# A nanobody against a Cytophagales RNA-binding protein

The target is an RNA-binding protein from Cytophagales, or possibly one domain of it.

Target sequence: MLKSFNIEQKFNETNLINSWERVMGLAIAKRTTKIYIKDKKLYVHLSSAPLRHELNMSKNKILVLLAKEFGQPIVNEVILL

Starting nanobody: QVQLQESGGGVVGPGGSLRLACAFSGRNFRILLVAWFRQTPGEERDFVAAILGANGETSYGDFVEGRFTITRDNAKNTVNLQMNFLKPEDTADYYCAALIRPPGEPPRYYWGQGTQVTVSS

The predicted pose of the binder on its target:
């Protein structure tokens, strides 16, 4: 269990990053310059200030979309940079 | 402290209905979203439904296919999952989870204990 959990947790992080385009769409993925997870926070660097502003208004929807994709909450916050 | 308590599970025949509830108690917290998940023994947890705290927008897992409805009842301080046209495949433990920001703290999930739904003839 603990070994499988640790392996699955690492794999889920990689899968989240690889699934970003599927979850958010091509337009957002194309404008994403860096993405990573730290301390249950998803950090997303965007090359478009208007997009960053728009997504800041929808952070909790992003969390729901991610929980839907993975069947469980993977992160508790989204930080847009 | 925030506490969640689920209710409404039980045994029902195929095509039947059940209404699950997630009741919230506690003070000085803001609910950002509430979600239902389900899990069958030996399988991974699955997303059932969610409702956003701010605007009431809802989302559903693809397997729901319009059969379930998530709603908020502010008078009773609950979030409810109306489940219709139940199938044997819907048999699982159903868990309520709420993403909550306590005062001065980062948001985190709080979980209920689970409620069993069994669909069998």
């Amino acid at each position: 269990m603990l070994k499988s959990f640790n392996i699955e947790q690492k794999f889920n992080e990689t899968n989240l990053i690889n699934s970003w385009e599927r979850v958010m769409g091509l337009a957002i993925a194309k404008r994403t310059t860096k993405i990573y997870i730290k301390d249950k926070k998803l950090y997303v660097h965007l090359s478009s200030a208007p997009l960053r502003h728009e997504l800041n208004m929808s952070k909790n929807k992003i969390l729901v979309l991610l929980a839907k994709e993975f069947g469980q909450p993977i992160v508790n916050e989204v930080i847009l940079l | 402290q925030v506490q969640l308590q689920e209710s409404g599970g039980g045994v029902v025949g195929p095509g039947g209905s059940l209404r699950l509830a997630c009741a919230f108690s506690g003070r000085n917290f803001r609910i950002l979203l509430v979600a239902w998940f389900r899990q069958t023994p030996g399988e991974e947890r699955d997303f059932v439904a969610a409702i956003l705290g701010a605007n009431g927008e809802t989302s559903y897992g693809d397997f729901v296919e319009g059969r379930f409805t998530i709603t908020r009842d502010n008078a009773k301080n609950t979030v409810n999952l109306q489940m219709n046209f139940l199938k044997p495949e819907d048999t699982a433990d159903y868990y309520c989870a709420a993403l909550i920001r306590p005062p001065g703290e980062p948001p985190r999930y709080y979980w209920g204990q689970g409620t069993q739904v069994t669909v069998s003839s």

The site comprises a helix carrying target residues N60, K61, L63, V64, A67 and K68, a loop running from G71 to N76, and the strand residue E77. Initially, the nanobody's CDR1 and CDR2 loops face the helix, CDR3 reaches the target's loop and strand, and framework residues span helix and loop.

Every structure and effect here comes from a prediction model and may not reflect real binding. Numbering is sequential along each chain, without an antibody scheme. All replacements are in the binder, and each design builds on the current lead, the best so far.

## Both ends of the site

The first design combines L to W at position 33 with Y to I at position 109, and predicted binding is much weaker. L33 originally rests on target V64, and Y109 on target P73. The variant has no reliable pose, so either added bulk at the helix or the missing aromatic ring could be responsible.

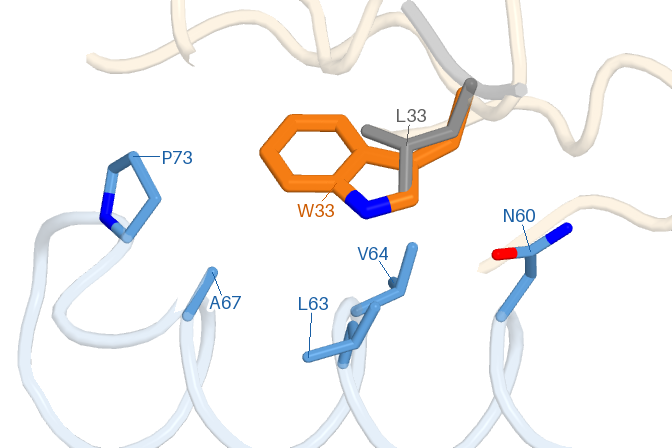
L to W at position 33 near target N60, L63, V64, A67 and P73, with the old side chain gray, the new one orange and the target blue. These views use one predicted model apiece and draw its polar contacts as dashes; some don't hold up in repeat predictions, and the text doesn't count them.

Next come L to F at position 32, L to R at position 52, P to G at position 106 and Y to N at position 109. This is a far poorer predicted binder, and it docks differently. Position 52 leaves target N60 and K61 for a salt bridge with E8 and contacts with F11 and N12. Position 109 leaves target P73 for I7 and the F5 backbone, while positions 32 and 106 lose their faint contacts. New polar bonds need not compensate for abandoned packing.

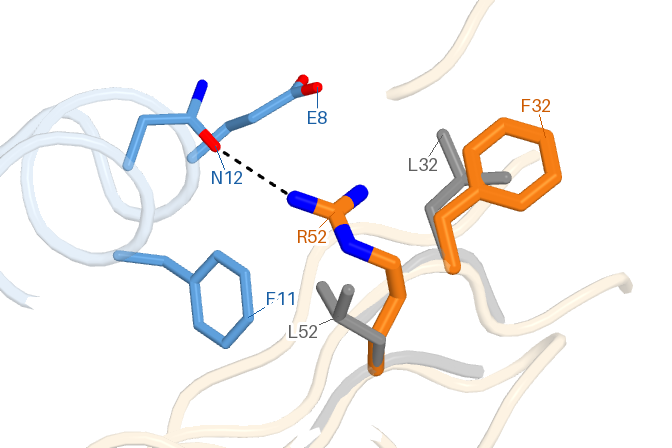
L to R at position 52 and L to F at position 32, with target E8, F11 and N12 and the old binder laid onto the new pose.

## CDR2 and the helix

Alone, S to R at position 59 is predicted to be very harmful. The small serine only grazes target V64, and with arginine no dependable pose emerges. A long, positive side chain may sit badly near target K61 and K68.

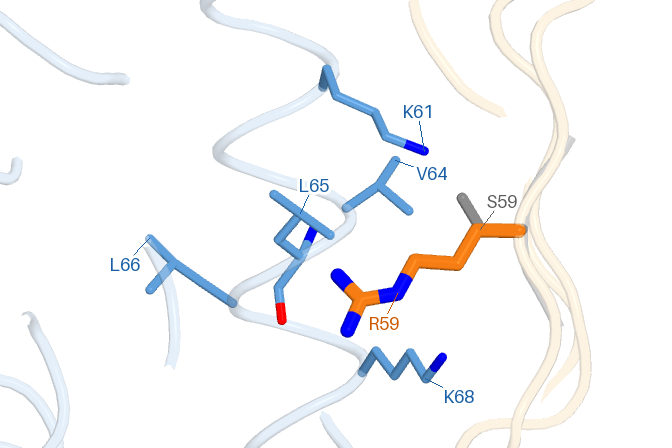
S to R at position 59, overlaid on the earlier pose, with target K61, V64, L65, L66 and K68.

With L to I at position 52 and S to Y at position 59, the modelled interaction again gets much weaker. L52 lies against target N60 and K61 in the lead, but the variant cannot be placed with confidence. A second large residue at position 59 suggests crowding, although the two replacements are not separated.

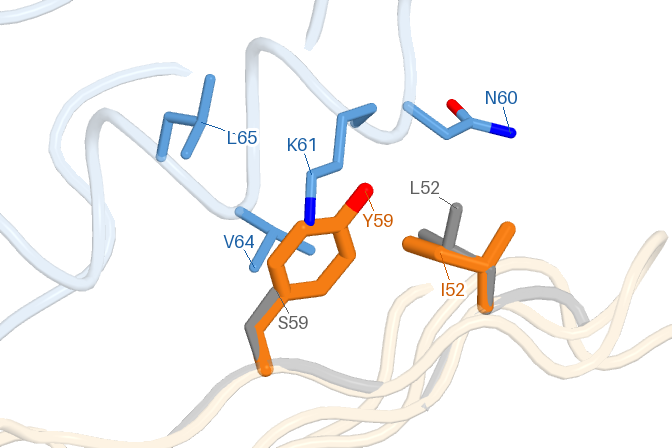
S to Y at position 59 and L to I at position 52, overlaid on the earlier pose, with target N60, K61, V64 and L65.

## CDR3 and the target's loop and strand

Replacing P with I at position 107 makes predicted binding far weaker. P107 packs against target E77, and without it the pose becomes uncertain. Proline's ring restricts the backbone, so it may also hold CDR3 in shape.

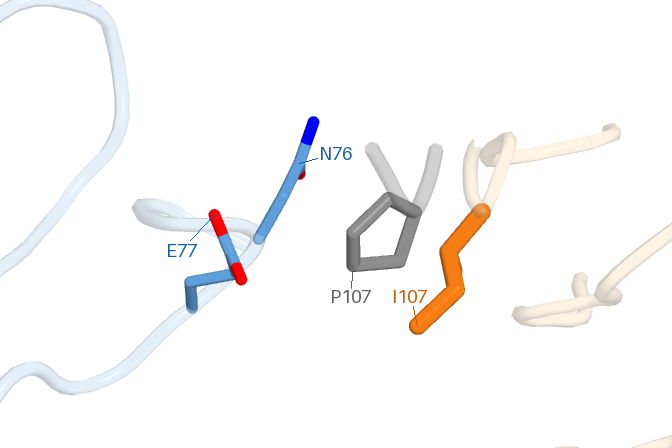
P to I at position 107, overlaid on the earlier pose, with target N76 and E77.

Together, L to N at position 99 and P to V at position 102 give a better predicted binder. Where leucine leans on target N76, asparagine's amide hydrogen-bonds to that residue's backbone. Binder L33 also gains contact with target L63, and Y109 with N76. Position 102 has no lasting target contact either way, so the hydrogen bond is the likelier explanation, though it is not isolated. This design becomes the current lead.

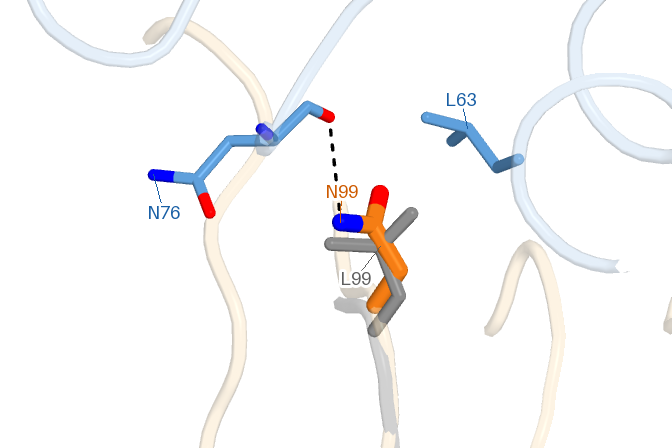
L to N at position 99, with target L63 and N76.

The following design carries L to H at position 32, N to T at position 99, P to E at position 107 and R to T at position 108. Predicted binding is much weaker, with no trustworthy pose. Positions 32 and 108 only brush the target in the lead. More suggestively, the design removes the hydrogen-bonding asparagine and exchanges the proline beside target E77 for a like charge.

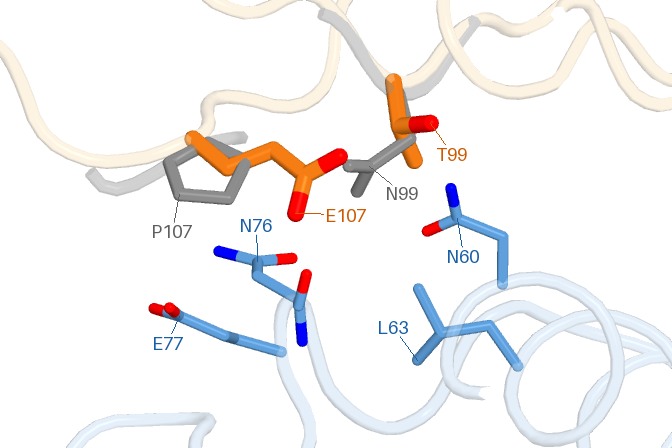
P to E at position 107 and N to T at position 99, overlaid on the earlier pose, with target N60, L63, N76 and E77.

## The CDR1 edge and the flanks of the site

On its own, L to N at position 32 is predicted to be helpful. Leucine hardly reaches target N60, whereas asparagine settles against it, perhaps because a polar side chain suits this polar edge. Binder R101 also recovers a salt bridge with target E77 seen in the starting design. The replacement is kept.

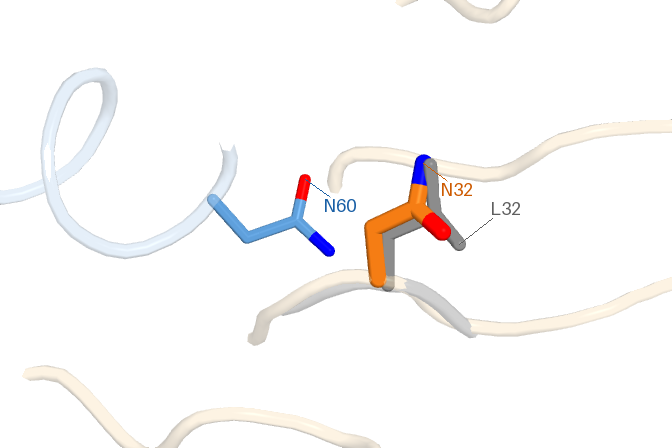
L to N at position 32, with target N60.

The modelled interaction gets stronger with L to I at position 33, L to I at position 52, G to D at position 56 and Y to W at position 109. I33 retains target N60, L63 and V64, and I52 adds V64 to its contacts with N60 and K61. W109 keeps target P73 and N76 and gains a hydrogen bond to the V75 backbone, plausibly through its ring NH. Position 56 makes no stable contact before or after, and the R101 salt bridge lapses. Credit cannot be divided, and all four replacements enter the current lead.

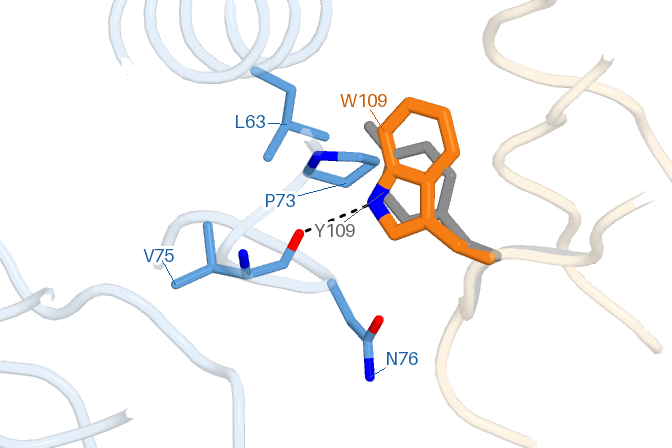
Y to W at position 109, with target L63, P73, V75 and N76.

## CDR3 beside target P73

Pairing R to Q at position 101 with W to L at position 109 yields a poorer predicted binder. Position 101 loses only a marginal contact with target E77. Leucine still meets target P73 but gives up N76 and the V75 hydrogen bond, which its hydrocarbon side chain cannot form. That is probably the greater cost.

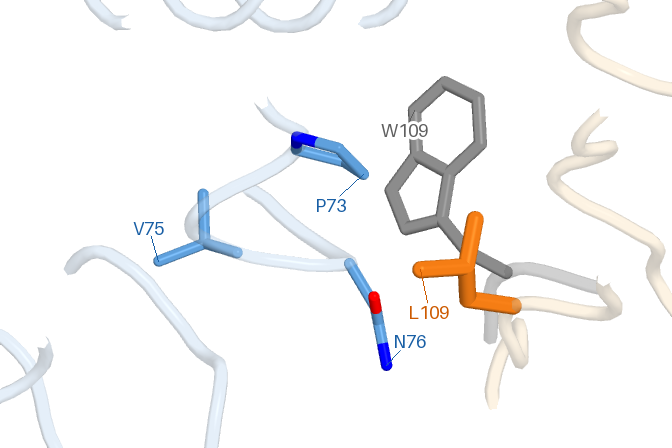
W to L at position 109, with target P73, V75 and N76.

Combining I to P at position 52 with W to K at position 109 is predicted to be severely harmful, and no clear pose remains. Proline may distort CDR2 where isoleucine meets the helix, and flexible lysine lacks a broad ring to lay on target P73.

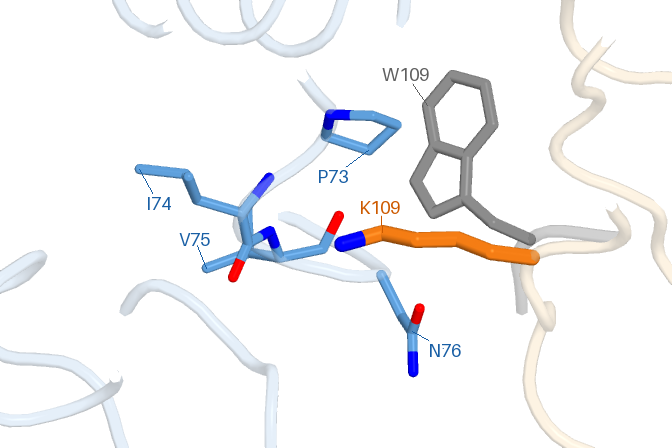
W to K at position 109, overlaid on the earlier pose, with target P73, I74, V75 and N76.

## Around target V64

Another design brings N to L at position 32, I to V at position 33, N to F at position 99 and P to V at position 106. Predicted binding is far weaker. The shorter V33 loses target L63. F99 touches L63 and N76 but cannot make asparagine's hydrogen bond. Position 32 barely meets target N60 in either design, while positions 106 and 107 lose target E77 and W109 loses N76, suggesting that CDR3 has loosened.

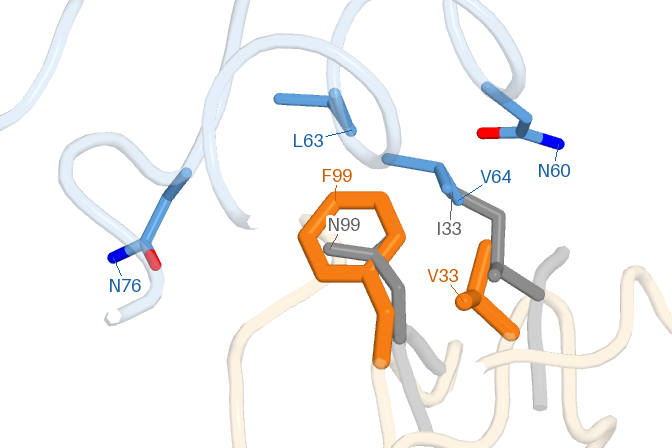
I to V at position 33 and N to F at position 99, with target N60, L63, V64 and N76.

The single replacement of I to F at position 33 makes the modelled interaction weaker. Phenylalanine touches the same target residues, N60, L63 and V64, but binder I52 loses V64, as though the ring crowds it out. The R101 salt bridge with target E77 returns without making up the difference.

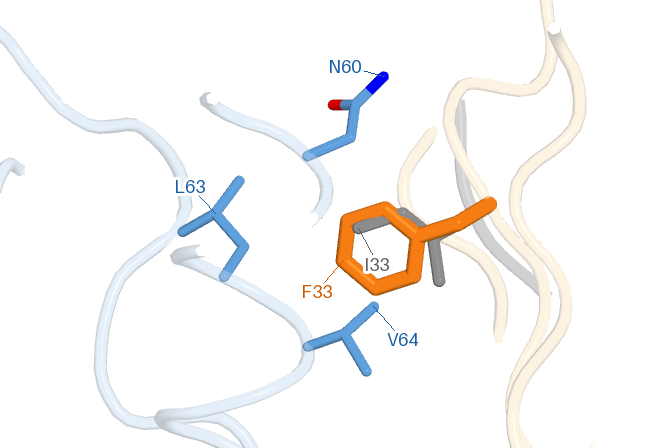
I to F at position 33, with target N60, L63 and V64.

A design with N to Y at position 32, S to N at position 59, P to G at position 106 and R to P at position 108 is a poorer predicted binder. Y32 packs against target N60, and N59 turns glancing contacts into packing on V64 and a hydrogen bond to K68. G106 loses a faint touch on target E77, and position 108 still skims N76. These contacts do not explain the decline; moving a proline may alter CDR3's shape.

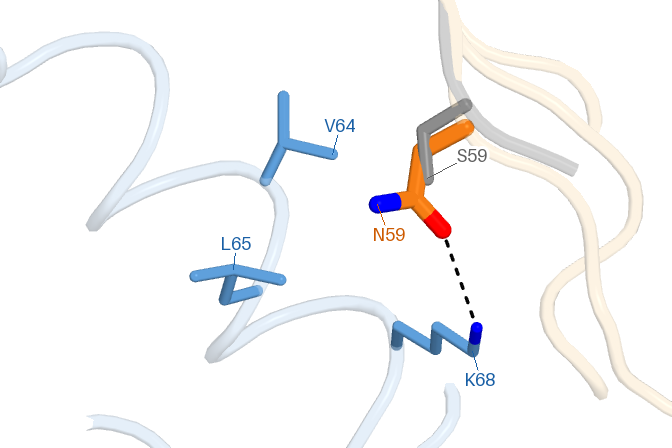
S to N at position 59, with target V64, L65 and K68.

With only A to V at position 50, predicted binding is much weaker. Both side chains touch target V64, but binder F37 and F47 lose target A67, and binder D62 loses its salt bridge with K68. The extra bulk seems to prop the framework away from the helix.

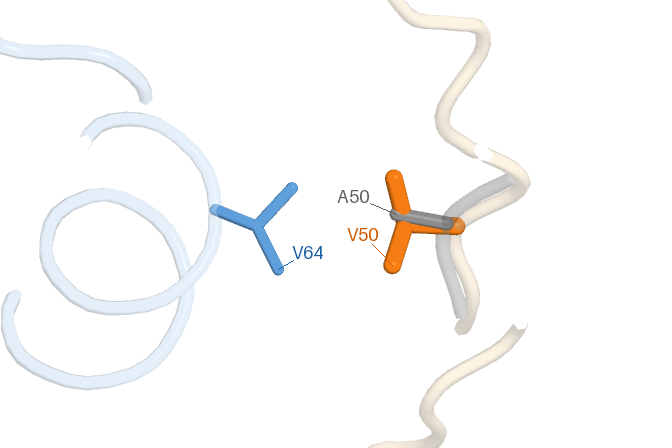
A to V at position 50, with target V64.

The combination of I to G at position 33 and I to Y at position 52 is predicted to be very harmful. Glycine loses position 33's helix contacts, while tyrosine retains target N60, K61 and V64. The framework again loses target A67 and the K68 salt bridge. A backbone hydrogen bond from binder N32 to target N60 and the returning R101 salt bridge do not compensate.

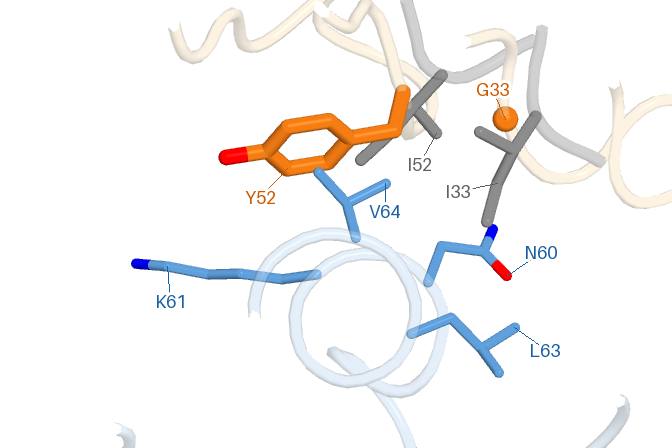
I to Y at position 52 and I to G at position 33, with target N60, K61, L63 and V64.

## What the target wants

The best design carries N32, I33, I52, D56, N99, V102 and W109. It has a confidently modelled interface and is a far better predicted binder than the start.

Final nanobody: QVQLQESGGGVVGPGGSLRLACAFSGRNFRINIVAWFRQTPGEERDFVAAIIGANDETSYGDFVEGRFTITRDNAKNTVNLQMNFLKPEDTADYYCAANIRVPGEPPRWYWGQGTQVTVSS

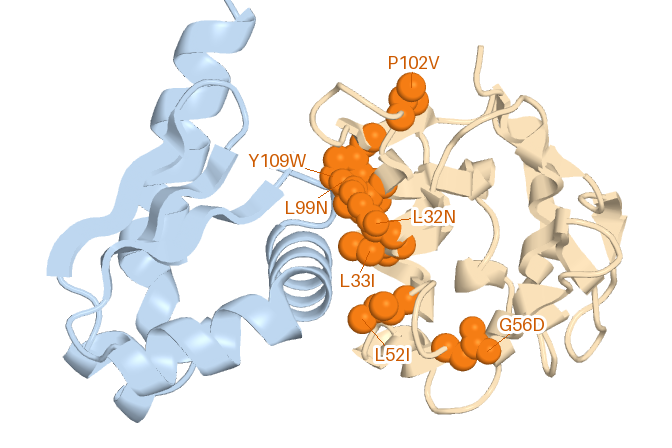
The final complex, with the target pale blue, the binder pale orange and side chains that differ from the start as orange spheres.

At the helix, the predictions favor medium aliphatic side chains at binder positions 33 and 52 and a small alanine at position 50, all meeting target V64. Asparagine suits the edge at position 32. Binder E57 and D62 pair with target K61 and K68, and the binder's Y60 backbone also bonds to K68. Framework F37, F47 and W111 cover the surface from target V64 to P73. These charged and framework residues are never varied, so only their contacts support them.

In CDR3, the predictions favor asparagine at position 99 and tryptophan at position 109, bonding to the target's N76 and V75 backbone, plus proline at position 107 against E77. The R101 salt bridge appears dispensable.

The predictions argue against extra bulk at positions 33, 50 and 59 and against losing the proline at position 107. Designs with a non-aromatic residue at position 109 also fare worse, though always alongside other replacements.